The target is a DUF3820 family protein from Flavobacteriaceae, possibly a single domain of it: MYNQHHKGKLLELAHYKMPFGKYKGRYLVDLPIAYLVWFRQKGYPPGKLGEHMQTMLDVKSDGLEPLIRKLQKEFPL

The starting nanobody, numbered sequentially along its chain, is: QVQLQESGGGLVQAGGSLRLSCAASGSNSRISVLTWYRQAPGKQREWVATMILGISFDYASSVEGRFTLSRDNAKNTVYLQMNSLKPEDTAVYYCNLESRGVHYWGQGTQVTVSS

This is the structural model for those sequences.
């Protein structure tokens, strides 16, 4: 059986929105990969935002955007 | 171009512990979606556990609470810590990595739990 607590962090990522800057209000999955790469080079913000941005760069690099979009569709806020 | 190397299997008494490793190497081998399966003699292959992006961990009900996934990014390796082992956990354990829509399989590692 799938554990809902573990899936909760993936759902948090899927619905996380950029809180500031040029793309404020966009889901992280909707950020350009170059923008995420820039933060990797400069340094990610501390806390949840930085963790989610690191994970989202992995998502985009590994072709996992469809997984994130499926979660948004199946488990809307 | 991705190679998976499973290790850590062996013979253990019931109630004991083992840690399996699945190490990935090669181009595009970053571990984002990794699944453990197991197959006992004469039985169909059974899903055991899946890690997604190091933040989602899911387990078959038969192993939940006893098995724990973890990832070491520096070593590009996922571990399956198996505690409170039972004879029914006896099987060949396989890891599967999904990378860019392609599935890669390891060779398997034998786990034998004696009563």
């Amino acid at each position: 059986m799938y554990n809902q607590h573990h899936k909760g962090k993936l759902l948090e990522l899927a619905h996380y929105k950029m809180p500031f800057g040029k793309y404020k209000g966009r889901y992280l999955v909707d950020l350009p990969i170059a923008y995420l790469v820039w933060f990797r080079q400069k340094g990610y913000p501390p806390g949840k935002l930085g963790e989610h941005m690191q994970t989202m760069l992995d998502v985009k690099s590994d072709g996992l955007e469809p997984l994130i979009r499926k979660l948004q569709k199946e488990f809307p806020l | 171009q991705v190679q998976l190397q499973e290790s850590g299997g062996g013979l253990v008494q019931a109630g004991g512990s083992l840690r399996l490793s699945c190490a990935a190497s090669g181009s595009n081998s970053r571990i984002s979606v990794l699944t453990w399966y197991r197959q006992a003699p004469g039985k169909q292959r059974e899903w055991v556990a899946t890690m997604i992006l190091g933040i989602s961990f899911d387990y078959a009900s038969s192993v939940e609470g006893r098995f724990t996934l973890s990832r070491d990014n520096a070593k590009n390796t996922v571990y399956l810590q198996m505690n409170s082992l039972k004879p029914e956990d006896t099987a060949v354990y396989y890891c599967n990595l999904e990378s860019r829509g392609v599935h890669y399989w390891g060779q398997g590692t034998q786990v034998t739990v004696s009563s």

Every structure and outcome here is a prediction, with no measured affinity behind it.

What happens when the binder's Val102, in CDR3, is mutated to Ala? The prediction comes out about level, and the starting design remains the parent, the best design so far. Neither side chain keeps a steady contact with the target, so there seems little to gain or lose.

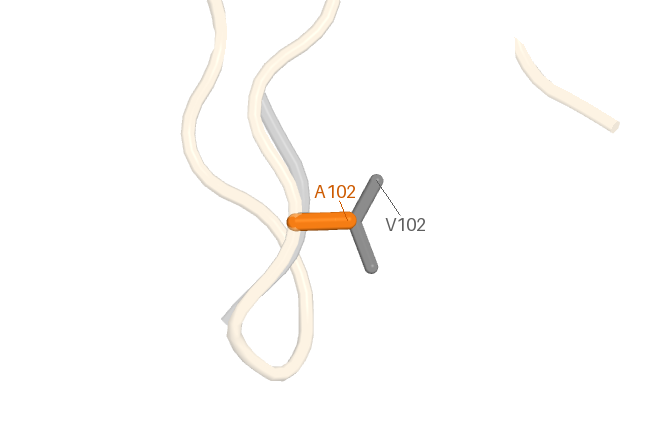
Val102 to Ala, with no target residue near enough to draw; close-ups show the old side chain in gray, the new in orange and target residues in blue. Each close-up shows one of several predicted models, with close polar atoms joined by dashes; some don't hold up in repeat predictions, and the text doesn't count them.

How does Phe57 to Leu, in CDR2, fare? It comes out behind and is dropped. Phe57 makes a backbone hydrogen bond to the target's His6, whereas the mutant cannot be placed reliably. Leucine has the same backbone, so the ring may help indirectly, by holding the loop in shape.

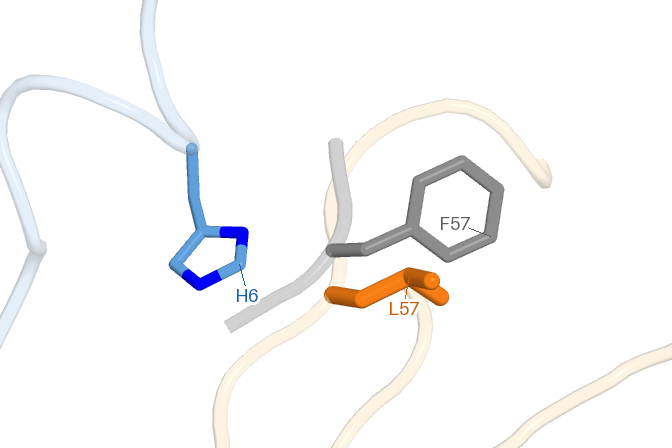
Phe57 to Leu, with the target's His6.

What about Arg30 to Ile in CDR1 together with Ser56 to Thr in CDR2? The pair falls far behind in the prediction. In the parent, Arg30 forms salt bridges with the target's Asp58 and Asp62, and Ser56 rests against its Leu10. The mutant has no dependable binding mode. Losing the charge is a plausible cause, but this step cannot separate the mutations.

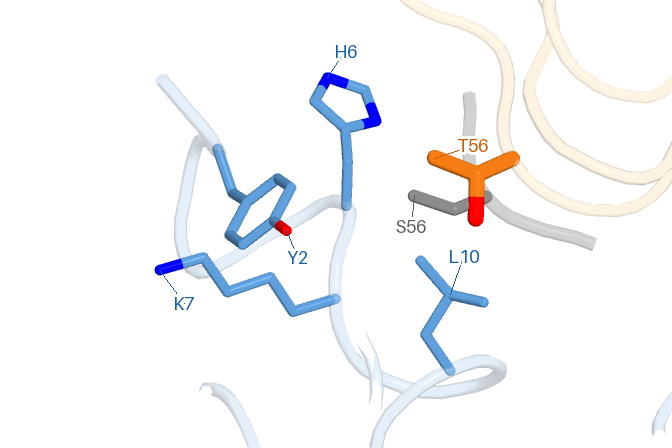
Ser56 to Thr, with the target's Tyr2, His6, Lys7 and Leu10.

Where does mutating the binder's Asp58 to Tyr, in CDR2, leave the design? Far behind the parent. The aspartate lies against the target's Tyr2 and hydrogen-bonds to the backbone of Asn3, while the tyrosine version finds no convincing placement. A short polar side chain probably suits this N-terminal loop better than a bulky ring.

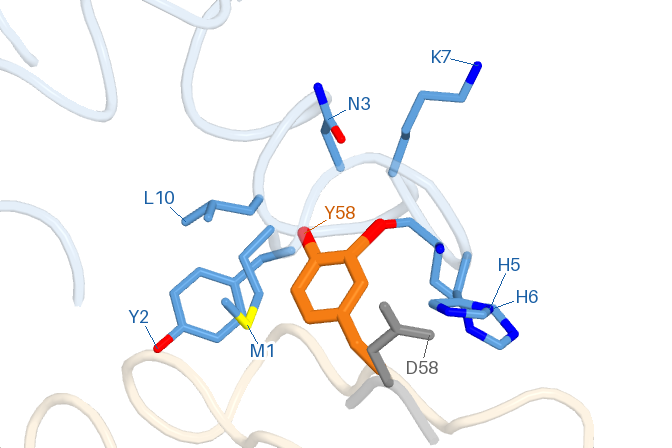
The binder's Asp58 to Tyr, with target residues including Tyr2, Asn3 and Lys7.

What does Tyr59 to Ile do in the same loop? This mutant comes out behind. Tyr59 leans on the target's His6, but isoleucine makes no lasting contact. The binder's Leu53 also loses the target's Thr55, and the binder's Asp58 loses its hydrogen bond to Asn3, suggesting that the ring helps seat CDR2 as a whole.

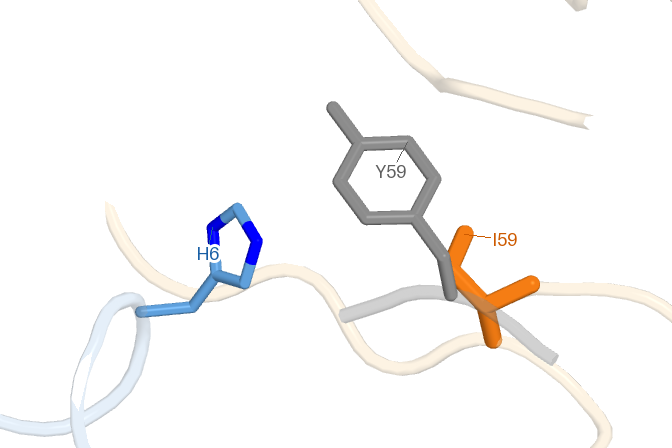
Tyr59 to Ile, with the target's His6.

How does Leu53 to Tyr, also in CDR2, compare? It comes out ahead in the prediction and becomes the parent. Leucine sits against the target's Thr55, Val59 and Leu64. Tyrosine keeps those contacts, reaches the target's Asp58 and hydrogen-bonds to its Asp62. A ring tipped with a hydroxyl seems to suit this hydrophobic patch with an acidic rim, even though the binder's Ser32 loses its contacts with Asp62 and Val33 parts from Leu64.

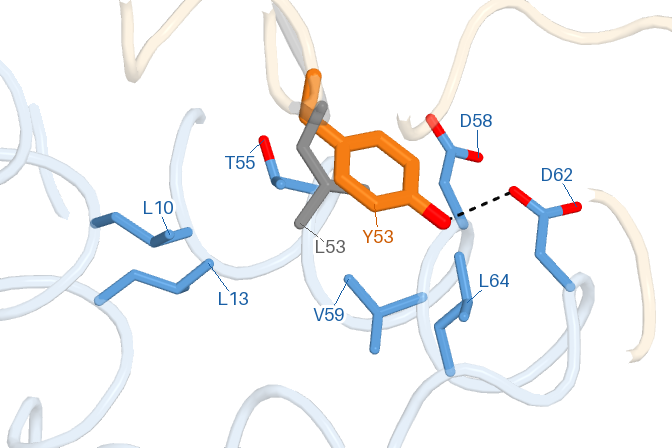
Leu53 to Tyr, with target residues including Thr55, Asp58, Val59, Asp62 and Leu64.

With Tyr53 in place, what comes of Ser56 to Asp? The prediction puts it behind. Serine simply rests on the target's Leu10, while aspartate touches His6 and Leu10 and hydrogen-bonds to Tyr2 and the backbone of Lys9 and Leu10. The added contacts do not explain the result, though burying a charge beside a leucine may cost more than they return.

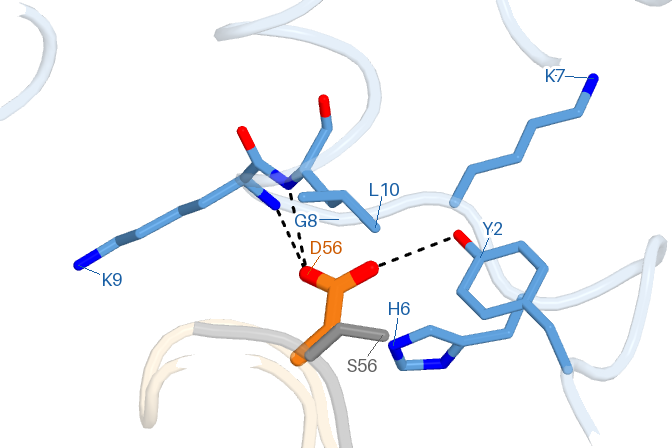
Ser56 to Asp, with target residues including Tyr2, His6, Lys9 and Leu10.

And Arg30 to Tyr? That comes out far behind. Arginine both lies against the target's Asp58 and Asp62 and pairs with their charges; with tyrosine, the binder's position becomes uncertain. A neutral hydroxyl is presumably a poor substitute for a positive charge here.

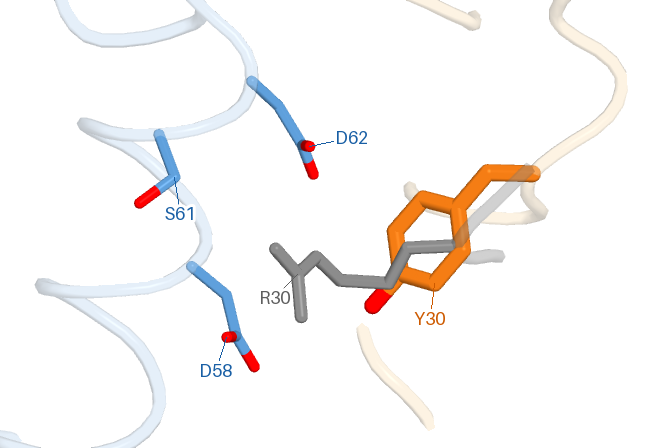
Arg30 to Tyr, with the target's Asp58, Ser61 and Asp62.

What if Ser56 is mutated to Leu? The design ends up far behind the parent. Serine's contact with the target's Leu10 might seem to invite a hydrophobic partner, yet no reliable complex emerges. Since aspartate also trails serine, the site may have little room for anything larger.

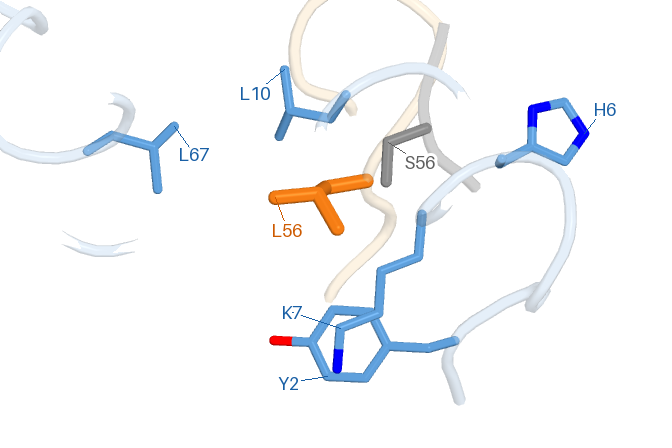
Ser56 to Leu, with target residues including His6, Lys7 and Leu10.

How does Phe57 to Thr turn out? Behind, in the prediction. The parent has a hydrogen bond between the backbones of Phe57 and the target's His6, whereas threonine only grazes that residue. As with leucine, removing the ring may leave this stretch of backbone less well positioned.

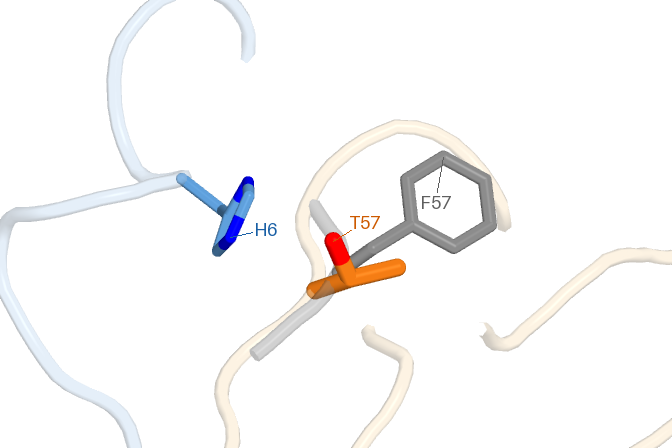
Phe57 to Thr, with the target's His6.

What is the effect of Arg30 to His? It lands far behind. Arginine's salt bridges to the target's Asp58 and Asp62 give way to a complex that cannot be modelled with confidence. Histidine is shorter and mostly uncharged at neutral pH, so it probably supplies neither the reach nor the charge.

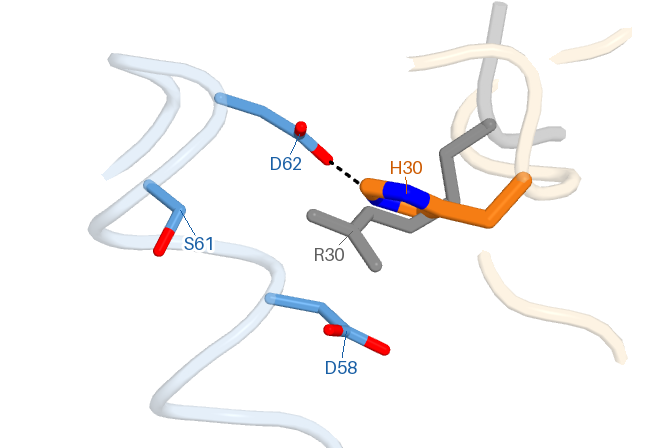
Arg30 to His, with the target's Asp58, Ser61 and Asp62.

Where does Tyr53 to His stand? It comes out far behind the parent. Tyrosine covers the target's Thr55, Asp58, Val59 and Leu64 and bonds to Asp62, while the histidine mutant has no settled placement. Leucine is tolerated here, so the smaller ring may be too polar for this patch.

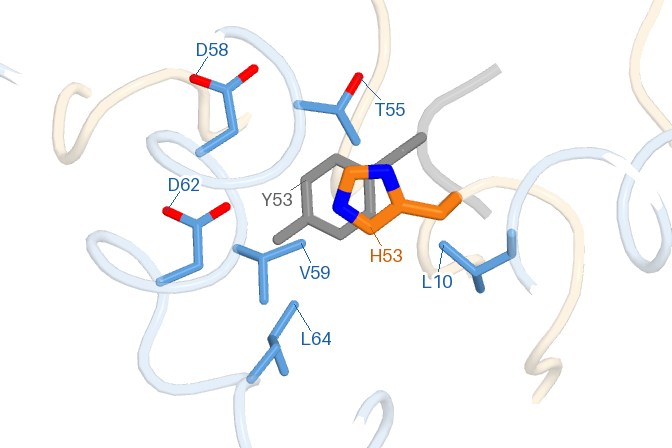
Tyr53 to His, with target residues including Val59, Asp62 and Leu64.

What follows from Arg30 to Thr? The prediction places it far behind, with no trustworthy binding mode. Threonine is short and neutral and cannot reproduce the salt bridges to the target's Asp58 and Asp62. Every replacement tried here points toward a need for a long, positive side chain.

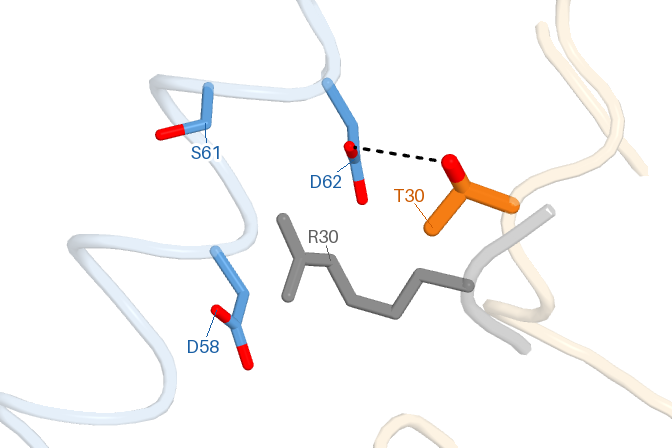
Arg30 to Thr, with the target's Asp58, Ser61 and Asp62.

How about Tyr53 to Trp? This comes out far behind, and the binder cannot be positioned reliably. Tryptophan lacks the hydroxyl that tyrosine offers the target's Asp62, but so does leucine. The likelier trouble is a double ring too broad for the space by the target's Val59 and Leu64.

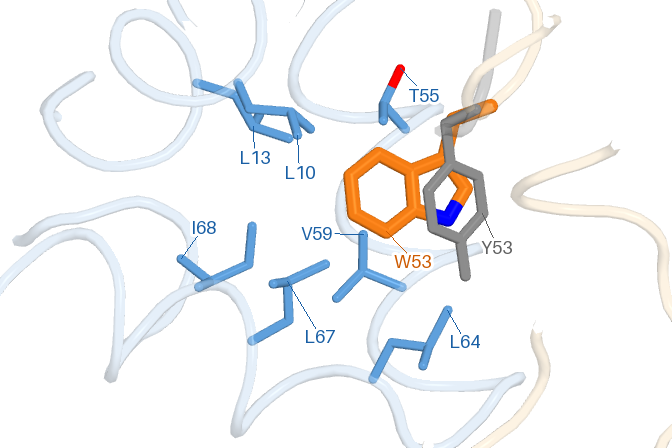
Tyr53 to Trp, with target residues including Thr55, Val59, Leu64 and Leu67.

What does Ile55 to Leu, in CDR2, bring? The mutant comes out ahead and takes over as the parent. Both isomers nestle against the target's Lys9, Leu10 and Leu13, but leucine adds a hydrogen bond between its backbone and that of Leu10. Moving the branch point outward may let the loop settle closer to this helix. Meanwhile Arg30 stops packing against the target's Asp62, and Tyr53 against the target's Asp58.

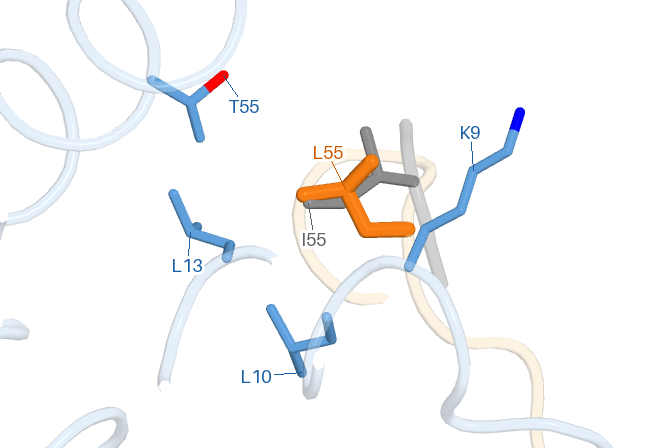
Ile55 to Leu, with the target's Lys9, Leu10, Leu13 and Thr55.

On this parent, what happens when Tyr53 returns to Leu? It falls behind in the prediction, so tyrosine stays. Leucine still touches the target's Thr55, Val59 and Leu64, but the hydrogen bond to Asp62 goes, as does Leu55's backbone bond to Leu10. The binder's Ser32 and Arg100 pick up contacts with Asp62, and Val33 with Leu64, apparently without making up the difference.

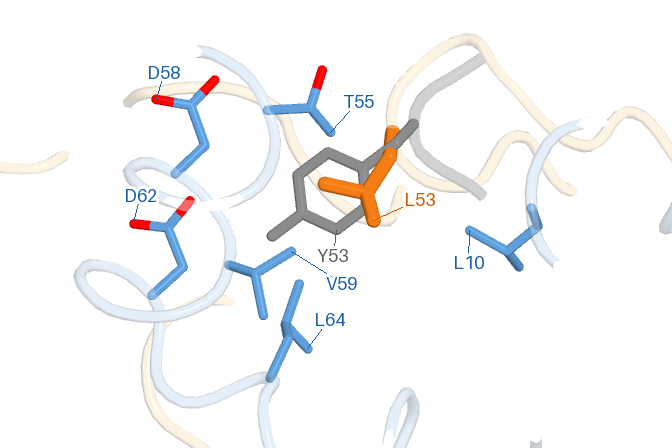
Tyr53 to Leu, with target residues including Thr55, Val59, Asp62 and Leu64.

How do Ser32 to Gly in CDR1 and Phe57 to Trp in CDR2 fare together? They come out ahead, and both are carried forward. Serine only brushes the target's Asp62 and Leu64, and glycine makes no steady contact. Phenylalanine by now just grazes the target's His5 and His6, and tryptophan only His6.

The gains appear elsewhere: the binder's Val33 and Glu98 meet the target's Leu64, and Tyr53 regains the target's Asp58, although the binder's own Asp58 loses a salt bridge to Lys7. The loops may be settling differently, but neither mutation can be credited alone.

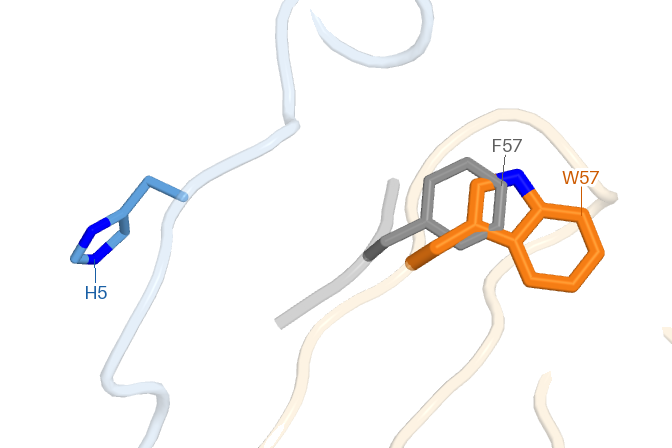
Phe57 to Trp, with the target's His5.

What do Gly32 to Asn and Val33 to Leu, both in CDR1, do to that parent? The prediction leaves them far behind. Asparagine gains a hydrogen bond to the target's Asp58, and leucine touches Leu64 as valine does, but the binder shifts. Arg30 loses its packing on the target's Asp58 and its salt bridge to Asp62, and Glu98 leaves Leu64. Added bulk at either position, or both, may be responsible.

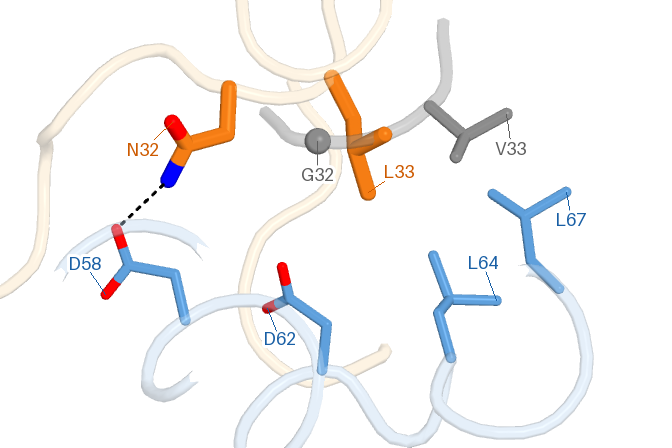
Gly32 to Asn and Val33 to Leu, with the target's Asp58, Asp62, Leu64 and Leu67.

The best design overall carries Ser32 to Gly, Leu53 to Tyr, Ile55 to Leu and Phe57 to Trp. It comes out far ahead of the start in the prediction, with a confidently modelled interface.

Its sequence is: QVQLQESGGGLVQAGGSLRLSCAASGSNSRIGVLTWYRQAPGKQREWVATMIYGLSWDYASSVEGRFTLSRDNAKNTVYLQMNSLKPEDTAVYYCNLESRGVHYWGQGTQVTVSS

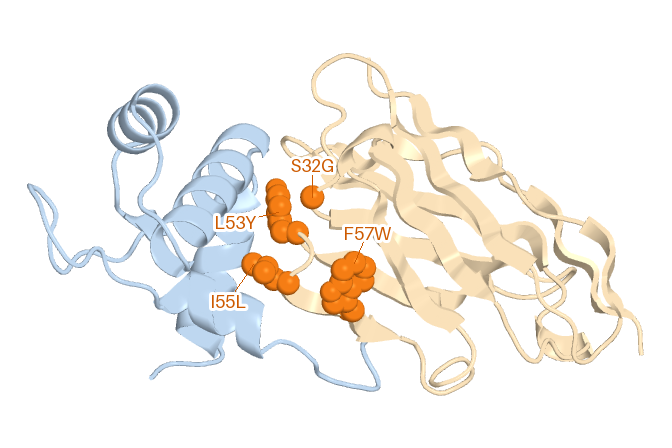
The whole final complex, with the target pale blue, the binder pale orange and the side chains that differ from the start as orange spheres.

For this target, the predictions favor a binder that joins an acidic patch to neighboring hydrophobic surfaces. The target's Asp58 and Asp62 call for the reach and charge of Arg30, while the binder's Arg100 meets the backbone of Ser61 and Asp62. Tyr53 suits the target's Thr55, Val59 and Leu64 while bonding to Asp62; leucine does less well there, and histidine and tryptophan far less. The binder's Val33 and Glu98 also cover Leu64. Along the target's Lys9, Leu10 and Leu13, leucine is preferred to isoleucine at binder position 55, flanked by Ile52 and a small Ser56.

Toward the target's N-terminus, the predictions favor keeping the binder's Asp58 and aromatic rings at 57 and 59, although these are not among the main contacts of the final model. They disfavor removing the charge at 30, enlarging 56, enlarging 32 and 33 together, and accepting new hydrogen bonds at the expense of the overall fit.